# Mutating a minibinder against a Bacteroidota acyltransferase

Target, an acyltransferase from Bacteroidota: MAYSNYSHKPRGILFALRMKAGKWLAGHFPLNIVRVWGLRFCGFKVGRQVYVGQGLFIASMNTEDNCMLIIGDRVAIGPQVMLILSSDANYSQLADIFKPVRGTITLKSDCWIGARAVILPGIIINESAIVGAGAVVTHSVDSKTIVAGVPAKVLKRIG

Starting binder, 65 residues: MSVKELAEIAKELLKKSKVPPYIKKLGYKVVEDIMENSKDDNDEEDKEVLRVIIQNLIDFNASVD

Computed backbone of the complex, before any changes:
């Protein structure tokens, strides 16, 4: 099932401005500590000793409820990673076929996300998992597991 | 390139890398696990894993600001 439960809550202008400002800082500020703070300013949960690479892109749409980003401790996110919290077919006739997909992304402690990886809605990257550069992660990744490719597939379990 | 050659490159990149210490530790663990358990210097899965580690390190270092 591609759908997650959707709880509609009207967007306030202050929430929208806060989200935009936080995302801009997280994606563009040259110092890691400010990029991490930008994520927290959005209302996302971010642990300690997190590295956020330049160019982080977070796709989130009309509402903040039930669609979160949760990042554990000691997570390293490579440059130009794309975290997709929500996705739909927009104005396409495909929107009649493919309903909107929304979901919390969880990056558990000690995981390593390679450059330009794309993480789809609802995905959990478990502890000490490694996502290869350029991977498109379509299923949650088990702890101590290395995935890569498009779509991402398991290459090895770290023993 | 052989598994041993790729592992040597990965270790050199890890040594010189500016990645956080916890990522260095994870990277070394992967490389060492492959070297301990590899019975074939031409194992394509081991090579591919090492290439993932190498590429992730290269990309991280290229993003310095």

The site consisted mostly of target strands and loops, including Y51, A76, W112 and I130 and, toward the C-terminus, L155, K156 and I158. The binder met it mainly with helices 2 and 3. All structures and binding outcomes described here were computed, not measured. Each round was compared with the parent sequence, the best design up to that point.

## 1. D to F at position 65

Mutating D to F at position 65, the binder's C-terminus, left predicted binding about the same, and the parent sequence was retained. D65 had formed a salt bridge with target R35, whereas the phenylalanine found no lasting partner. The bridge apparently contributed little.

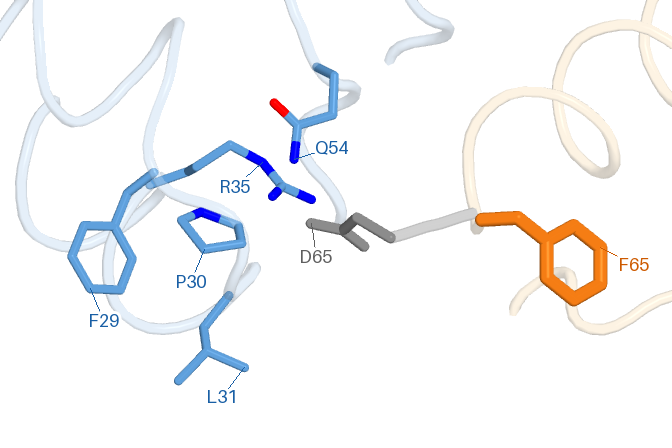
D to F at position 65 near target R35 and Q54, with the old side chain gray, the new one orange and target residues blue. In every panel, a dashed line is a polar contact in that particular model; only those that persist from model to model count as bonds in the text.

## 2. D to R at position 65

The calculation was indifferent to D to R at position 65, which was not kept. Arginine also made no stable target contact. Tolerance of a reversed charge suggested that this loop residue could simply avoid target R35.

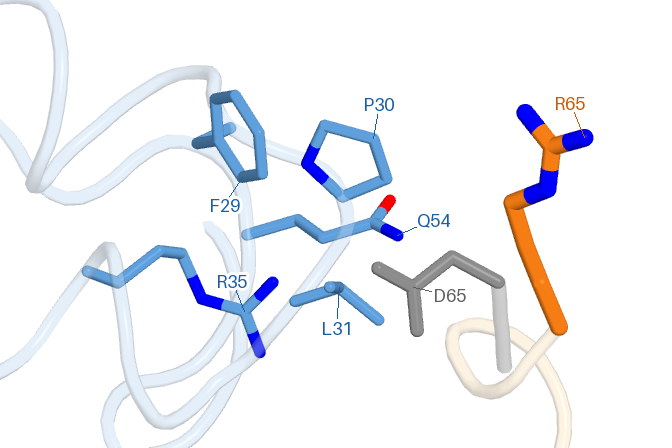
D to R at position 65, with target L31, R35 and Q54.

## 3. I to S at position 53

I to S at position 53, in helix 3, gave a large predicted loss and was discarded. I53 had only grazed target W112 and I130, and serine still grazed W112. Binder D59 also lost its salt bridge to target R116. These changes seemed too small to explain the result; isoleucine may have supported the binder's own hydrophobic core.

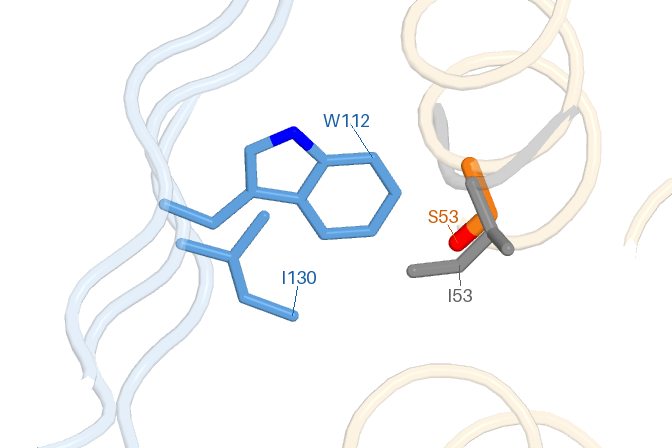
I to S at position 53, with target W112 and I130.

## 4. Y to F at position 22 and N to L at position 56

Together, Y to F at position 22 and N to L at position 56 were strongly disfavored by the calculation and were dropped. No reliable bound structure emerged. In the parent sequence, Y22 in helix 2 hydrogen-bonded to the backbone of target Q49 and V75, and N56 in helix 3 to that of V131 and A133. Both mutations removed hydrogen-bonding groups, but their effects could not be separated here.

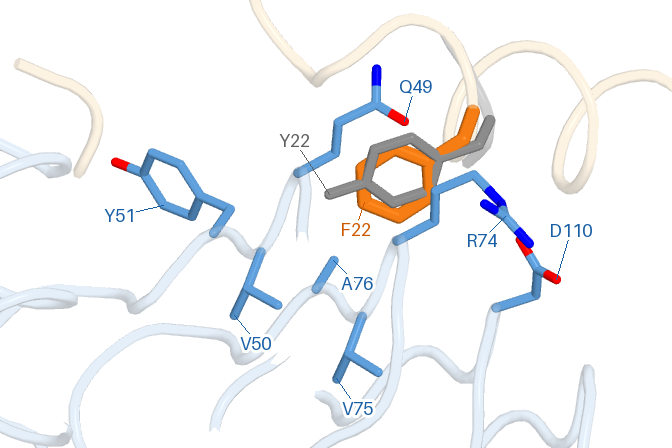
Y to F at position 22, with target Q49, R74 and V75.

## 5. P to I at position 20 and L to F at position 26

With P to I at position 20 and L to F at position 26, the design was predicted to bind far worse, so neither was retained. In the binder, loop residue I20 packed against target Y51, which proline had scarcely reached. F26 in helix 2 added target I158 to leucine's contacts with S128 and I130. However, binder Y22 lost its hydrogen bond to Q49 and its packing against Q49 and V75. Added bulk or the loss of proline's rigidity may have shifted helix 2.

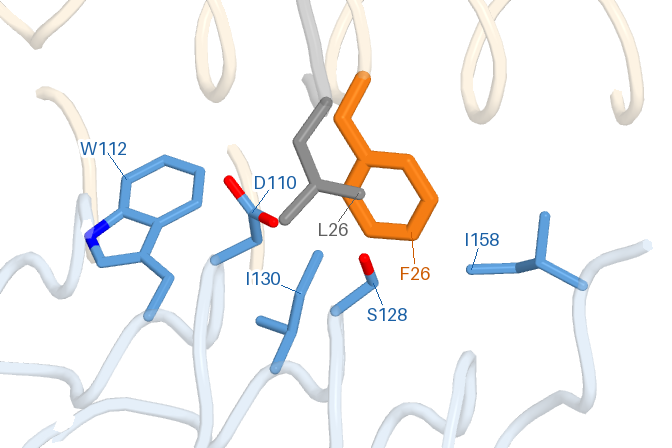
L to F at position 26, with target S128, I130 and I158.

## 6. Y to F at position 22

On its own, Y to F at position 22 produced a poorer predicted binder and was rejected. The ring still lay against target R74 and V75, and exchanged Q49 for A76, but both backbone hydrogen bonds disappeared. This pointed to the tyrosine hydroxyl as useful. The loss was smaller than in round 4, implying that the position 56 mutation had added to the damage there.

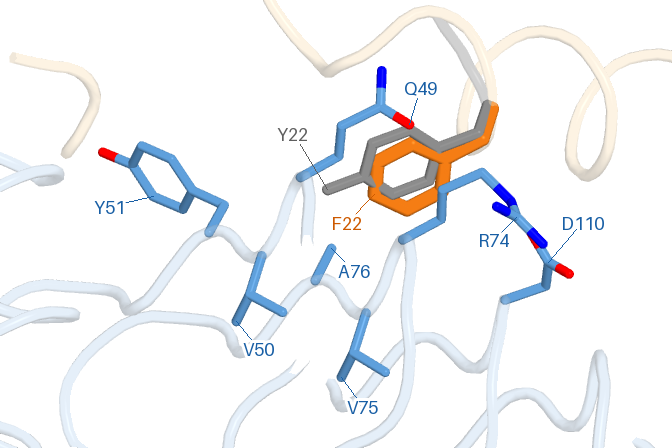
Y to F at position 22, with target Q49, R74, V75 and A76.

## 7. K to N at position 29

K to N at position 29, in helix 2, made no clear predicted difference, and the parent sequence stood. Lysine had rested on target I158 while lying near the like-charged K144; asparagine engaged neither. Relief of repulsion may have offset the lost packing, or both may have been minor.

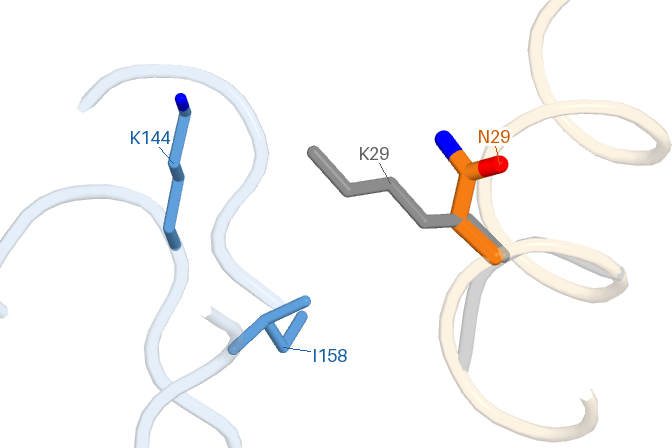
K to N at position 29, with target K144 and I158.

## 8. F to L at position 60

F to L at position 60, in helix 3, was favored by the calculation and entered the parent sequence. Leucine kept the contact with target Y51 and added W112. Binder Y22 gained a hydrogen bond to the Y51 backbone and packing against A76, while binder L26 reached W112. The smaller hydrophobic side chain probably let both helices settle more closely onto the target.

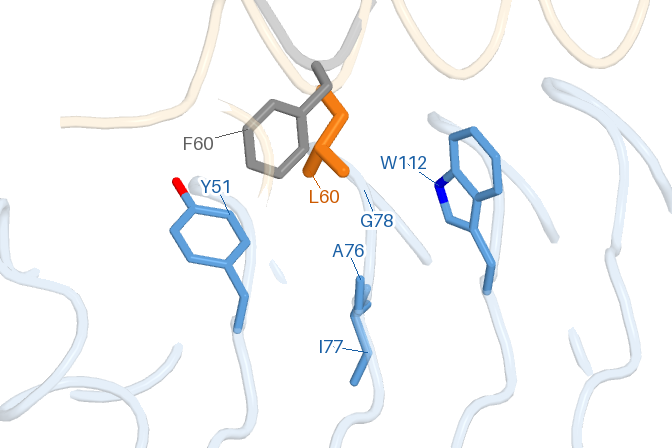
F to L at position 60, with target Y51, A76 and W112.

## 9. I to A at position 23

A predicted loss followed I to A at position 23, in helix 2, and isoleucine was kept. Alanine touched target W112 but no longer A76, and binder L26 lost W112, although binder P20 gained Y51. A methyl group was probably too small to fill this hydrophobic space.

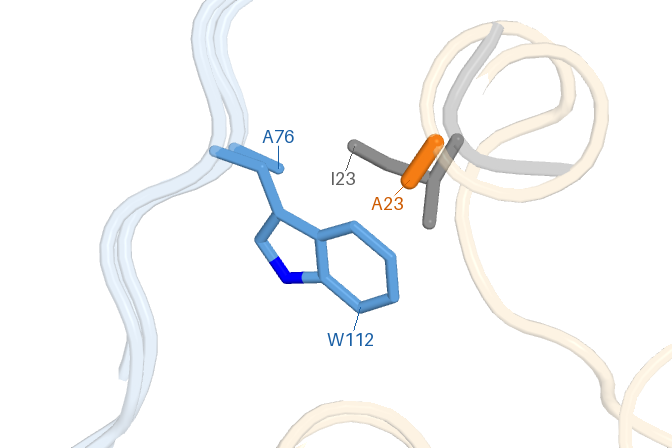
I to A at position 23, with target A76 and W112.

## 10. N to A at position 56

The design carrying N to A at position 56 was expected to be a much weaker binder and was set aside. The complex could not be modelled with confidence. Asparagine had lain against target W112 while bonding to the backbone of V131 and A133. Neither alanine nor the leucine of round 4 could supply those bonds, suggesting that the amide anchored helix 3.

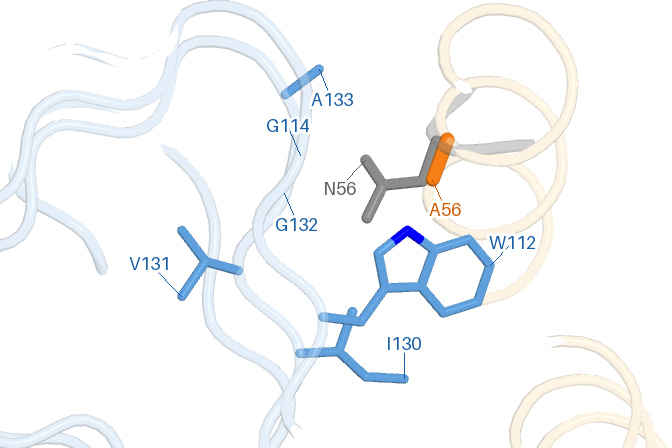
N to A at position 56, with target W112, V131 and A133.

## 11. I to L at position 23 and S to F at position 63

Combining I to L at position 23 with S to F at position 63 brought a large predicted loss, and both were discarded. Binder L23 preserved the contacts with target A76 and W112. F63, near the end of helix 3, kept its backbone hydrogen bond to target Y51 and its packing on P79, but lacked serine's side-chain bond to Y51. Binder Y22 also lost A76, and L60 lost W112. Either mutation could have disturbed the fit.

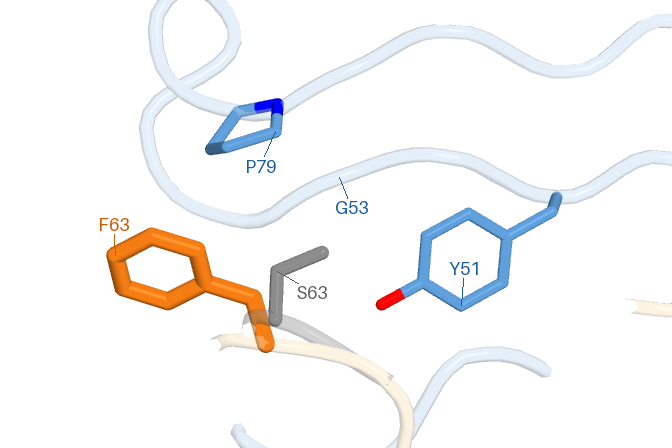
S to F at position 63, with target Y51, G53 and P79.

## 12. L to F at position 26 and L to D at position 60

The calculation strongly disfavored L to F at position 26 paired with L to D at position 60, leaving the parent sequence unchanged. Binder F26 exchanged target W112 for I158, and D60 replaced packing against Y51 and W112 with a hydrogen bond to W112. Binder Y22, K29 and V30 each lost a packing contact. Burying a carboxylate between aromatic rings was plausibly costly, but F26 had also appeared in round 5 and may have contributed.

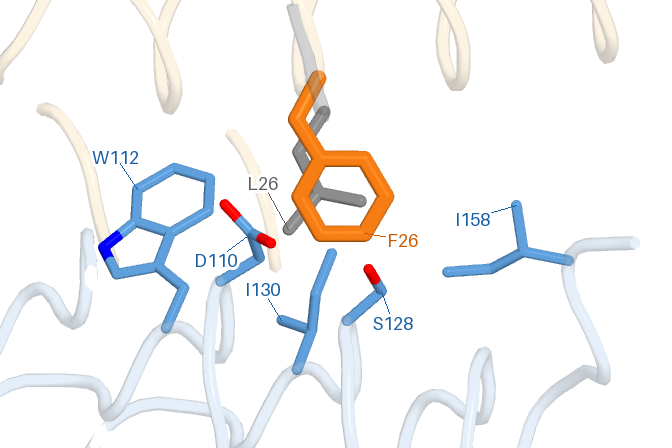
L to F at position 26, with target W112, I130 and I158.

## 13. Y to D at position 22

Y to D at position 22 yielded a far poorer predicted binder and was not adopted. Aspartate touched only target R74, losing the backbone hydrogen bonds to Q49, Y51 and V75. Binder S63 also lost a bond to Y51. Since phenylalanine had cost less in an earlier parent sequence, the ring probably mattered as well as the hydroxyl.

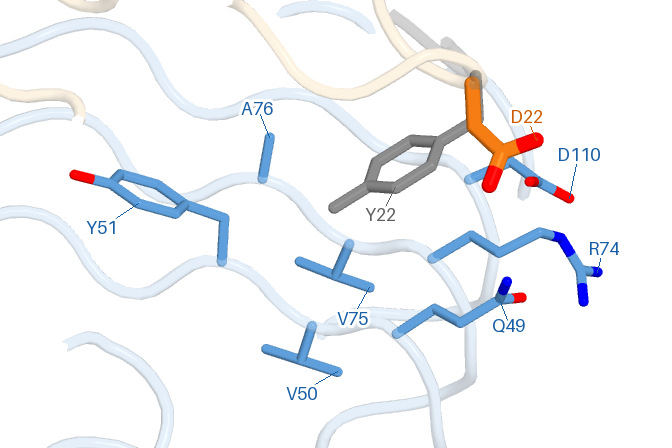
Y to D at position 22, with target Q49, Y51, R74 and V75.

## 14. I to Y at position 23

After I to Y at position 23, the design was predicted to bind much worse, and the mutation was dropped. No dependable binding mode was found. Tyrosine was probably too large for the space beside target A76 and W112, just as alanine had seemed too small.

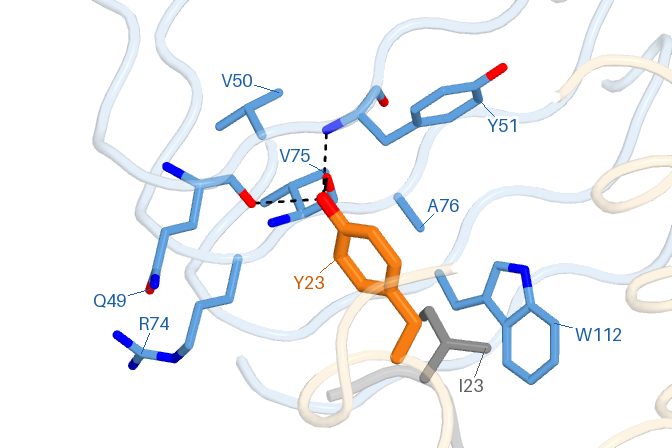
I to Y at position 23, with target A76 and W112.

## 15. L to T at position 57 and S to D at position 63

L to T at position 57 and S to D at position 63, both in helix 3, gave a predicted gain and were carried forward. Binder T57 only brushed target W112, against which leucine had packed. D63 retained the bonds to target Y51 and the contact with P79, bonded to the Q54 backbone, and added packing against Y51, G53 and Q54. Elsewhere, binder D33 reached I158 and V52 reached G132, while Y22 lost A76 and L60 lost W112. A carboxylate suits exposed hydrogen-bond donors, making D63 a plausible source of the gain, but neither mutation was tested alone.

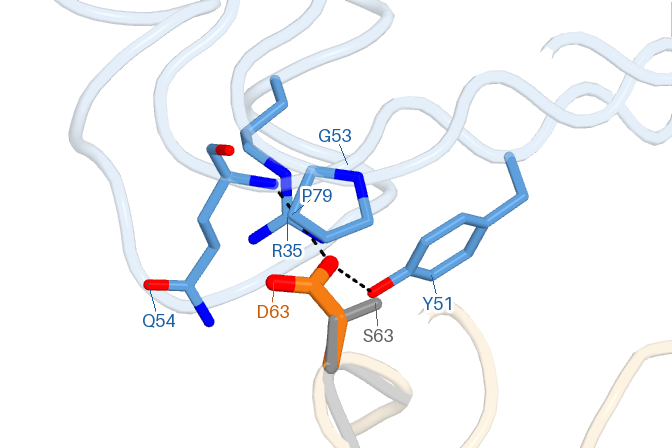
S to D at position 63, with target Y51, G53, Q54 and P79.

## 16. T to M at position 57 and D to I at position 59

T to M at position 57 with D to I at position 59 was expected to give a weaker binder, so the parent sequence remained. Binder M57 packed against target W112, and I59 added P79 to the existing A115 contact. Binder L60 regained W112, and N56 took over G132 from V52. The extra packing did not account for the loss, which could not be assigned to either mutation.

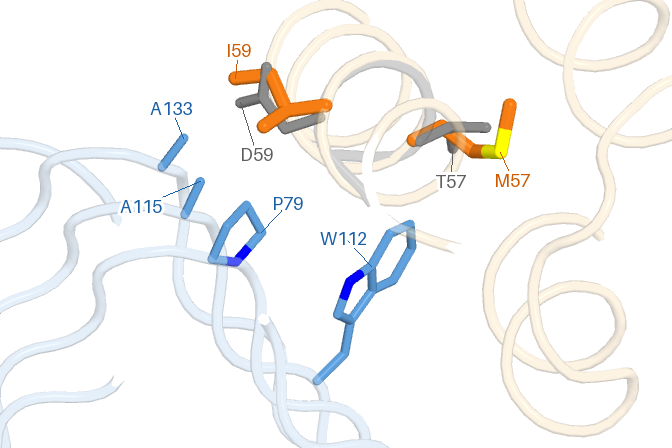
T to M at position 57 and D to I at position 59, with target P79, W112 and A115.

## The best design and what the target wants

The round 15 design was the best overall, with a confidently modelled interface and a large predicted gain over the start. It carried L to T at position 57, F to L at position 60 and S to D at position 63.

Final binder: MSVKELAEIAKELLKKSKVPPYIKKLGYKVVEDIMENSKDDNDEEDKEVLRVIIQNTIDLNADVD

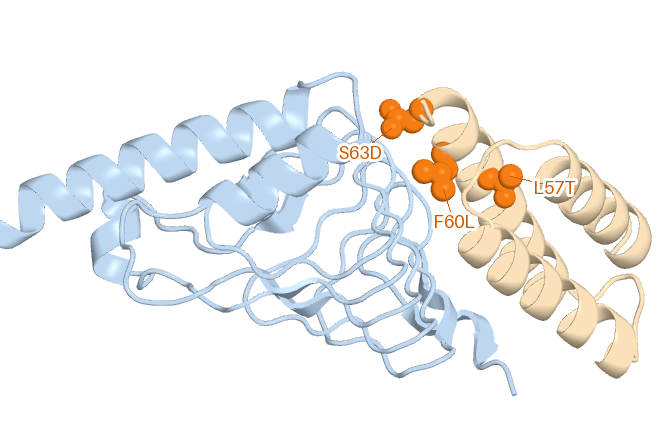
The final complex, with the target pale blue, the binder pale orange and side chains that differ from the start as orange spheres.

The predictions favored two binder anchors bonded to the target backbone: tyrosine at 22, facing Q49, Y51 and V75, and asparagine at 56, facing V131 and A133. Around target Y51, A76 and W112, they favored medium-sized aliphatic side chains, namely binder I23 and L60, and probably L26. Isoleucine was also preferred to serine at 53. A small polar residue suited position 63, with aspartate favored alongside threonine at 57. Positions 29 and 65 tolerated the substitutions tried, while the binder's contacts with target L155 and K156 went untested.

The calculations argued against stripping either anchor of its polar group, shrinking I23 or I53, and placing aromatic rings at 23 or 60. Phenylalanine at 26 or 63 and aspartate at 60 were also suspect, though seen only in pairs of mutations. Additional hydrophobic contact did not by itself ensure a better predicted binder.